User: The target is a bacterial MoaD/ThiS family protein.

Target sequence: MPAVRVVLRGEFKRLAGGKGELTIDLPEGGTAQMLLERVAPLCGSAFAAKVLTHDGRIMHGVSIFLNGRELDTGGTLPSRTVIPGGQVEIMRLSAS

Starting minibinder: PYPPETEDDLRRELAAARGDPGARLRIIARFVIVNRHEPRPVLQRQIERALRRAGVDVDDRLRRQVRRILDQFDD

This is the structural model for those sequences.
Amino acid sequence: MPAVRVVLRGEFKRLAGGKGELTIDLPEGGTAQMLLERVAPLCGSAFAAKVLTHDGRIMHGVSIFLNGRELDTGGTLPSRTVIPGGQVEIMRLSAS
Amino acid sequence: PYPPETEDDLRRELAAARGDPGARLRIIARFVIVNRHEPRPVLQRQIERALRRAGVDVDDRLRRQVRRILDQFDD
Repeated sequence: MPAVRVVLRGEFKRLAGGKGELTIDLPEGGTAQMLLERVAPLCGSAFAAKVLTHDGRIMHGVSIFLNGRELDTGGTLPSRTVIPGGQVEIMRLSAS
Repeated sequence: PYPPETEDDLRRELAAARGDPGARLRIIARFVIVNRHEPRPVLQRQIERALRRAGVDVDDRLRRQVRRILDQFDD
């Protein structure tokens, strides 16, 4: 399974108790949705509440970058963006 | 790792995104991510110059937004 290095920035690092970096094994074809489903249990309920809705979708305002390029996490049409591996940065950007 | 982006690369992207403030912040965040080994004062100067050269008015609100992005990388 490809390994993904997850870097939590700013608010998300604080919500995870200061944990700024995780390594997550995703299956081939794993998506940003699947990544966050695997990250959230490791980072505690305060983090999970800010990242996932109660029905498990990615909350608005969560920005995810793969090797510096922002991933589409949802909108009018669902994103099925696959994460092949590498470094993912998770942060909140202030503008829309 | 991902190759560093130059200040001129940043300027061109910001110019192309003129009129889209959300895209502007995402472009700036990407620049910081790929150049994160540069000292913060260097990054801040490069970003502000690139914004001005792209025709963007660098007002206090935009400066605060840039600082907020940079703050996320000071941990």

Advisor: All structures and binding effects here are computed predictions that only experiments could confirm.

User: The first step swaps the binder's D to H at position 74, a loop site with no steady target contact. What happens?

Advisor: The swap is disfavored by the calculation, and the binder can no longer be placed reliably on the target. The contacts don't explain why. The starting design remains the incumbent, the best so far.

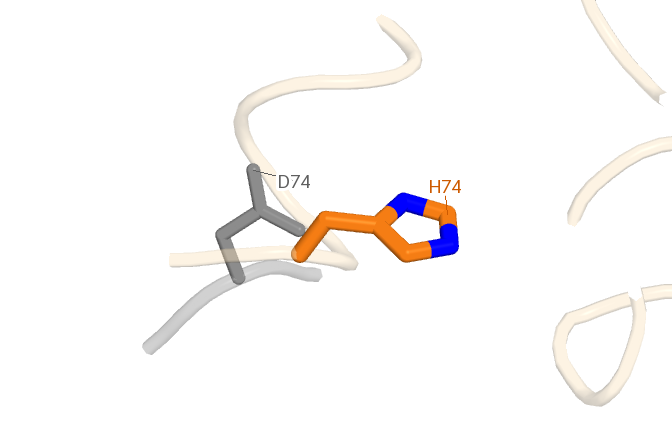
D to H at position 74, old side chain gray and new orange, with no target residue (otherwise blue) near enough to draw. Dashes in these pictures mark polar contacts in a single prediction; the discussion ignores those that don't recur across predictions.

User: What about L to A at position 25 with Q to Y at position 72? In helix 2, L25 rests against target A95. In helix 4, Q72 touches target G10 and hydrogen-bonds to the backbone of target R92.

Advisor: The pair is strongly disfavored, and no dependable binding arrangement emerges. Alanine may give up useful packing, or tyrosine may not fit where glutamine meets the backbone.

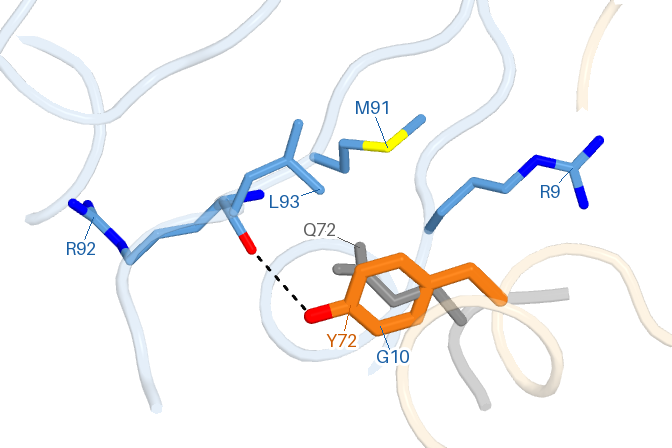
Q to Y at position 72, with target R9, G10, M91, R92 and L93.

User: And I to Y at position 69? This helix 4 isoleucine only grazes target L93.

Advisor: The calculation disfavors it heavily, leaving the binder's placement uncertain. Despite its light contact, isoleucine may have a shape that helps seat this helix.

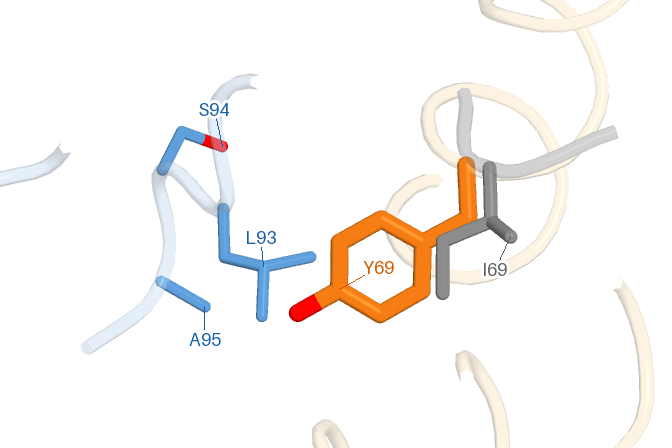
I to Y at position 69, near target L93, S94 and A95.

User: Suppose I to L at position 69 comes with I to F at position 33. I33, in helix 2, lies against target F65, G68 and E89.

Advisor: This is also strongly disfavored, with no reliable model of the complex. A ring might crowd position 33, but either swap could be responsible.

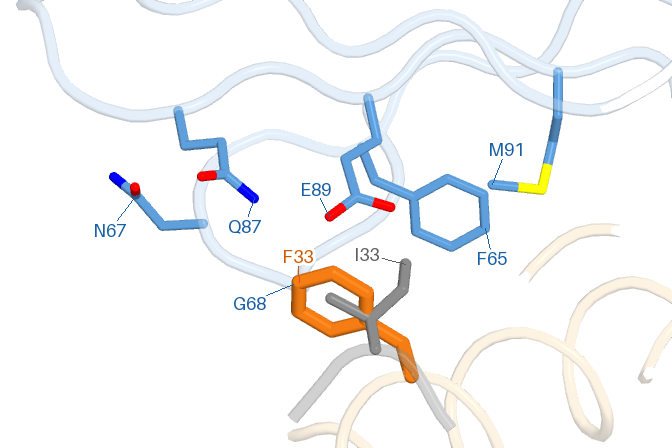
I to F at position 33, with target F65, G68, E89 and M91.

User: How do L to F at position 25 and A to V at position 29 fare? In helix 2, L25 touches target A95, and A29 meets target F65 and L93.

Advisor: Together they are disfavored. Binder F25 contacts target L93 instead of A95, V29 keeps alanine's partners, and binder Q72 gains a backbone-to-backbone hydrogen bond with target G10. The added bulk may keep the helix from settling comfortably.

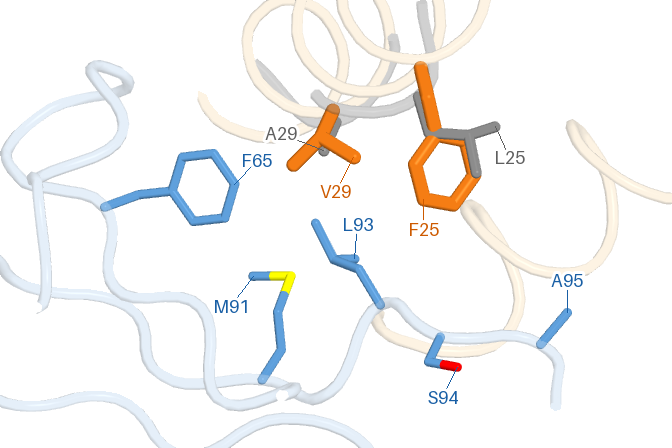
A to V at position 29 and L to F at position 25, with target F65, L93 and A95.

User: Take two loop swaps, P to E at position 3 and R to Q at position 36. P3 has no lasting target contact, and R36 sits near target R9.

Advisor: The calculation favors this pair, which becomes the incumbent. Binder Q36 hydrogen-bonds to target R9, while E3 finds no steady partner. Binder Y2 also gains a hydrogen bond to target E89, and binder R30 now touches target R69. Replacing repulsion between positive charges with a neutral hydrogen-bond acceptor is a plausible reason, though neither swap is tested alone.

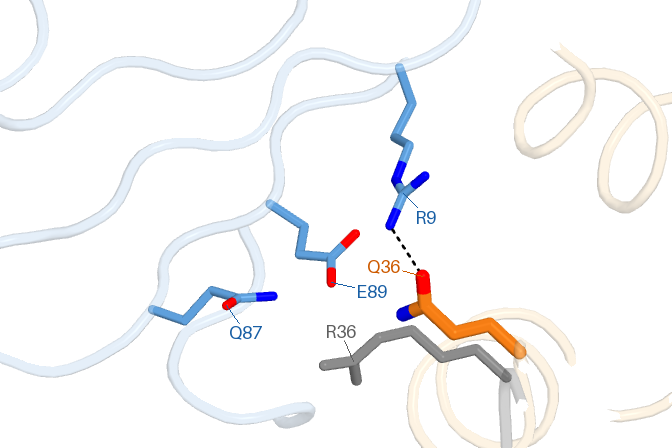
R to Q at position 36, with target R9, Q87 and E89.

User: On that design, what of I to L at position 33 with L to R at position 62? I33 now touches target F65, E89 and M91, while L62, in helix 4, has no steady target contact.

Advisor: These are favored, and both carry forward. Binder L33 keeps target F65 and E89 but drops M91, and R62 stays out of the interface. Binder R30 gains packing against target F65, while binder A29 and Q72 lose theirs against target F65 and G10, respectively. Leucine's different branching may improve the fit around F65, but R62 could contribute too.

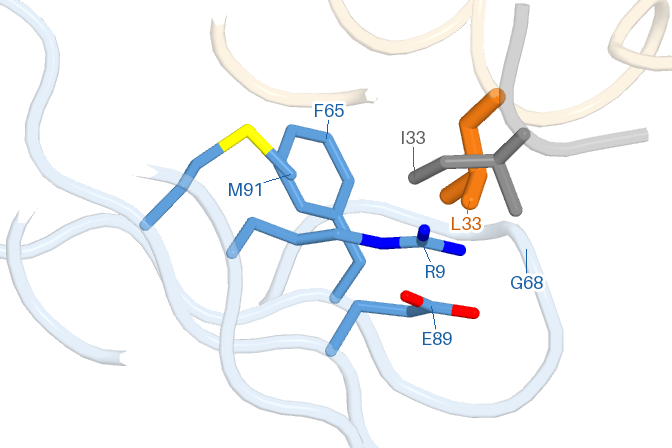
I to L at position 33, with target F65, E89 and M91.

User: Next come Y to F at position 2 and L to Y at position 33. Loop residue Y2 lies against target N67 and G68 and hydrogen-bonds to Q87 and E89. L33 contacts target F65 and E89.

Advisor: The combination is disfavored by a wide margin, and its docking is uncertain. Phenylalanine lacks the hydroxyl for those hydrogen bonds, and tyrosine may be too large at 33.

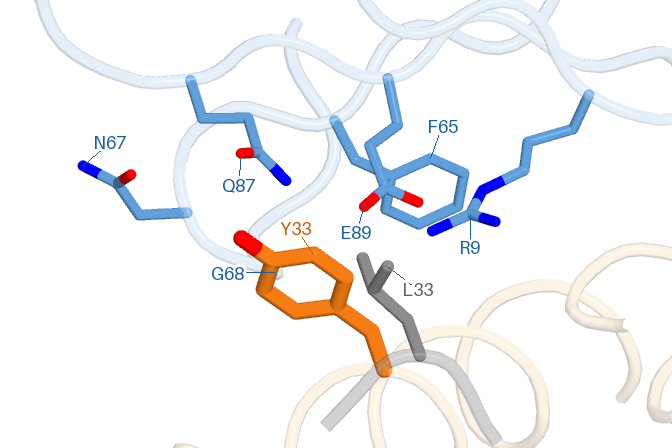
L to Y at position 33, with target F65, G68, Q87 and E89.

User: What if that same tyrosine changes, Y to S at position 2, along with I to T at position 69, which brushes target L93?

Advisor: The calculation strongly disfavors this step. Neither new residue keeps a steady target contact, and binder R30 loses its hydrogen bond to the backbone of target G68. Serine is probably too short to reach tyrosine's partners, and threonine offers less hydrophobic surface than isoleucine.

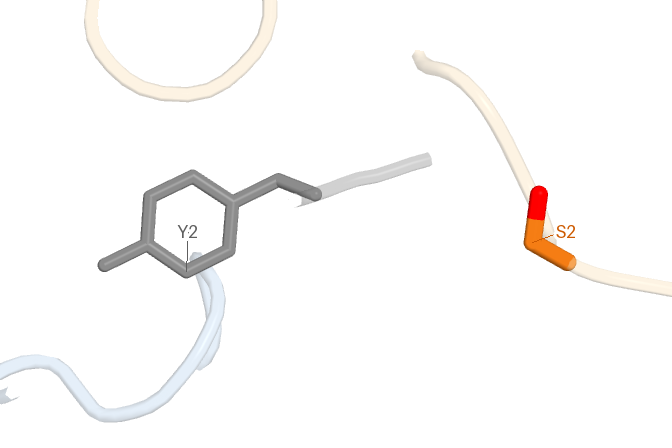
Y to S at position 2, with the old binder overlaid on the new pose and no target residue close enough to draw.

User: How about E to R at position 13, in helix 1? The glutamate makes no steady target contact.

Advisor: This swap is favored and joins the incumbent. R13 has no steady partner either, though binder L25 gains contact with target L93. Reversing the charge may suit nearby acidic target E70, but direct contacts don't establish that.

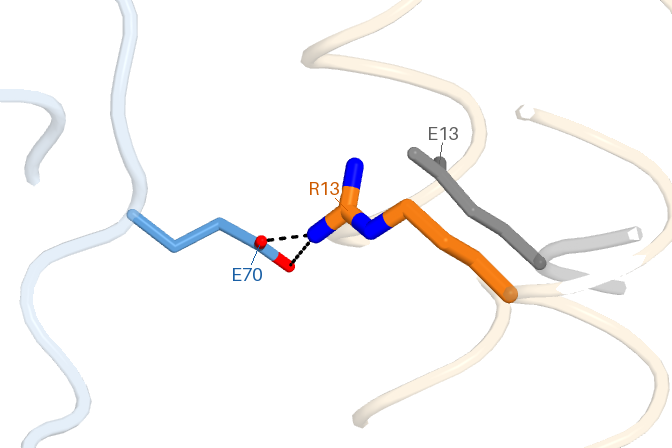
E to R at position 13, with target E70.

User: And D to P at position 57, a loop residue outside the interface?

Advisor: The calculation is essentially indifferent, so the incumbent stays. Proline also makes no steady target contact, and the loop seems to tolerate its rigidity.

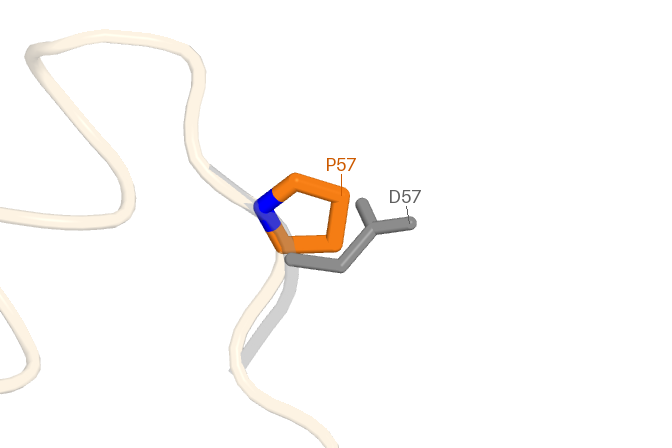
D to P at position 57, with no target residue within drawing range.

User: Consider R to M at position 30 with I to N at position 69. R30, in helix 2, touches target F65, hydrogen-bonds to the G68 backbone and lies near the target's positive R69. I69 skims target L93.

Advisor: They are heavily disfavored. Binder M30 lies against target F65 and G68, binder L33 also picks up G68, and N69 still just reaches target L93. The lost hydrogen bond may outweigh any relief from charge repulsion, or asparagine may unsettle helix 4.

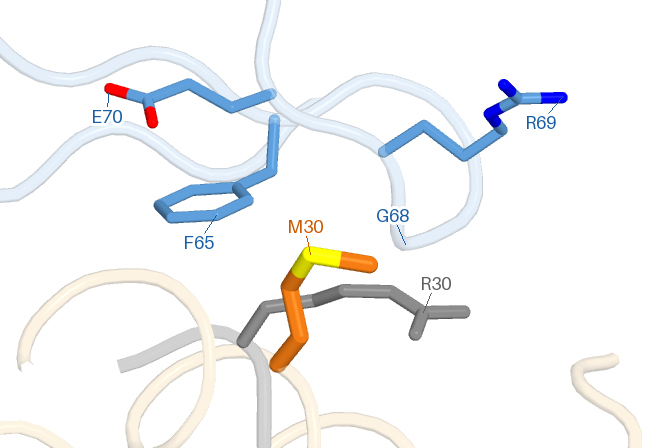
R to M at position 30, with target F65, G68, R69 and E70.

User: What about R to V at position 61 with I to L at position 69? Both are in helix 4, where R61 has no steady target contact and I69 grazes target L93.

Advisor: The calculation disfavors them sharply. The new residues contact the target much as the old ones do. Binder Q72 gains packing against target G10, but binder R30 loses target F65, and binder R68 loses its hydrogen bond to the target's S96 backbone. Helix 4 may shift, through valine's weaker helix preference or leucine's different shape.

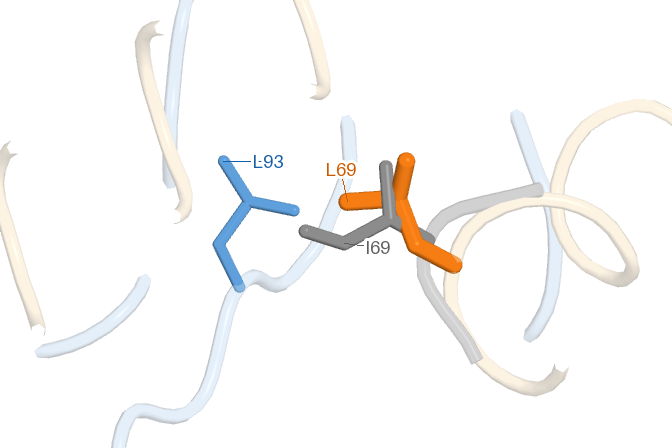
I to L at position 69, beside target L93.

User: Does P to E at position 21 matter? This helix 2 proline has no steady target contact.

Advisor: It is neither favored nor disfavored, and is not kept. Glutamate stays clear of the target too, which probably explains the tie.

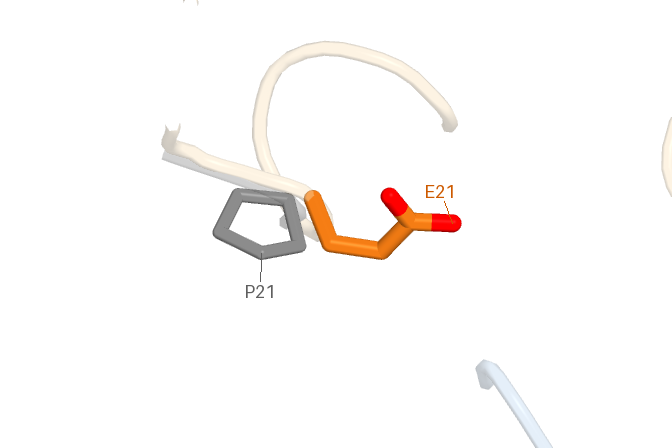
P to E at position 21, with no target residue near enough to show.

User: Now take Y to Q at position 2 and D to N at position 75. Y2 engages target N67, G68, Q87 and E89, and D75, at the binder's tail, forms a salt bridge with target K13.

Advisor: This step is strongly disfavored. Binder Q2 still touches target N67 and G68 and bonds to the N67 backbone, but loses Q87 and E89. Neutral N75 hardly reaches target K13. Binder L33 gains target G68, while binder R30 loses target F65. The missing hydrogen bonds, the missing salt bridge or both could weaken predicted binding.

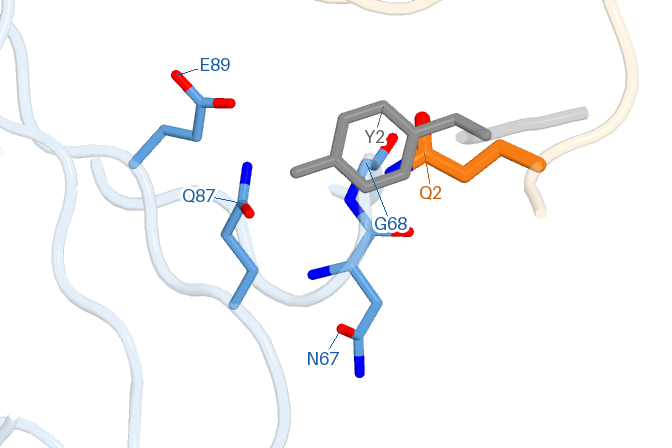
Y to Q at position 2, with target N67, G68, Q87 and E89.

User: And V to I at position 66, a helix 4 site without steady target contact?

Advisor: It comes out about level, so the incumbent stands. Binder I66 remains outside the interface, although binder R30 gains contact with target E70. There seems to be room for the extra carbon.

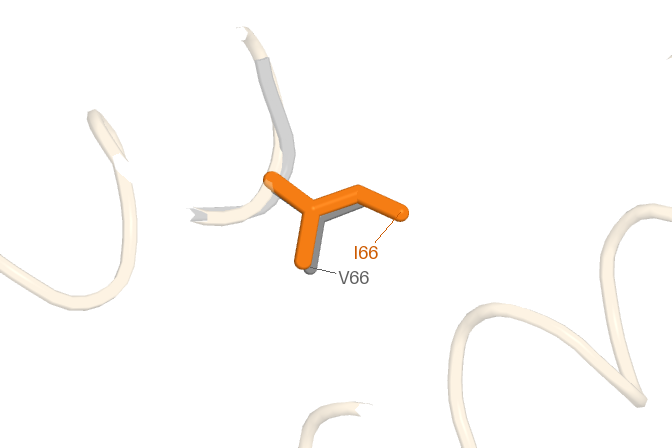
V to I at position 66, with no target residue close enough to appear.

User: What does F to Y at position 31 do? F31 is in helix 2 and has no lasting target contact.

Advisor: The calculation shows no real preference, and F31 stays. Tyrosine finds no steady partner on the target, so its hydroxyl presumably adds little.

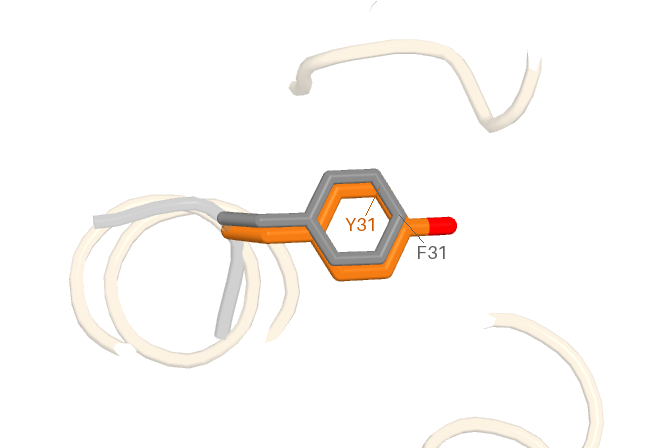
F to Y at position 31, with no target residue in drawing range.

User: How about I to Y at position 27 with L to Y at position 33? In helix 2, the I27 backbone hydrogen-bonds to target E70, and L33 touches target F65 and E89.

Advisor: The pair is strongly disfavored and yields no trustworthy placement. Crowding at 33 would fit the other aromatic swaps there, though a ring at 27 might also disturb the binder's fold.

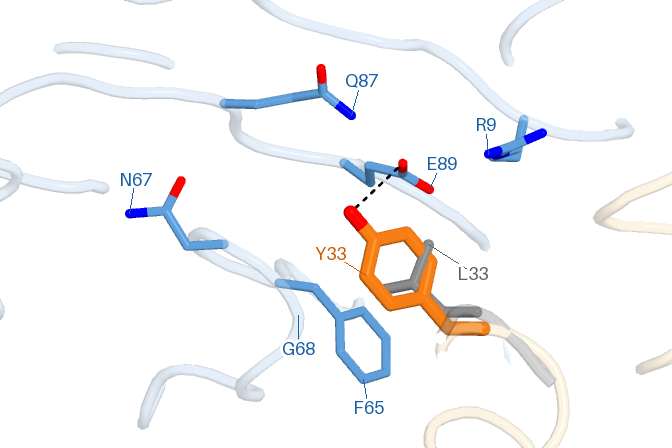
L to Y at position 33, with target R9, F65, G68 and E89.

User: Which design is best overall, and what does this target want?

Advisor: The calculation favors the incumbent over the start by a large margin. It carries P to E at position 3, E to R at position 13, I to L at position 33, R to Q at position 36 and L to R at position 62.

Final sequence: PYEPETEDDLRRRLAAARGDPGARLRIIARFVLVNQHEPRPVLQRQIERALRRAGVDVDDRRRRQVRRILDQFDD

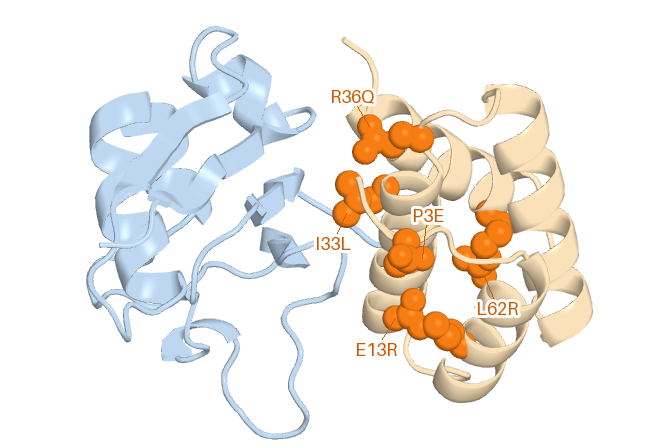
The final complex, target pale blue and binder pale orange, with side chains that differ from the start as orange spheres.

The predictions favor a helix 2 face of small or aliphatic side chains, with binder L25, A29 and L33 covering the target's F65 and L93 patch. Polar contacts surround it. Binder Y2 hydrogen-bonds to target Q87 and E89, while binder R26 and D75 form salt bridges with target D72 and K13, respectively. Binder R30, Q65, R68 and Q72 hydrogen-bond to the target's backbone, and binder F73 rests against target R9 and M91. The favored designs also put a neutral polar residue at 36, near target R9, and a positive one at 13.

The predictions argue against aromatic rings at 33, extra bulk at 25 and 29 together, and replacing binder Y2, R30, Q72 or D75, though all that evidence comes from paired swaps. They also favor keeping binder I69, since every step that changes it is strongly disfavored despite its slight contact with the target.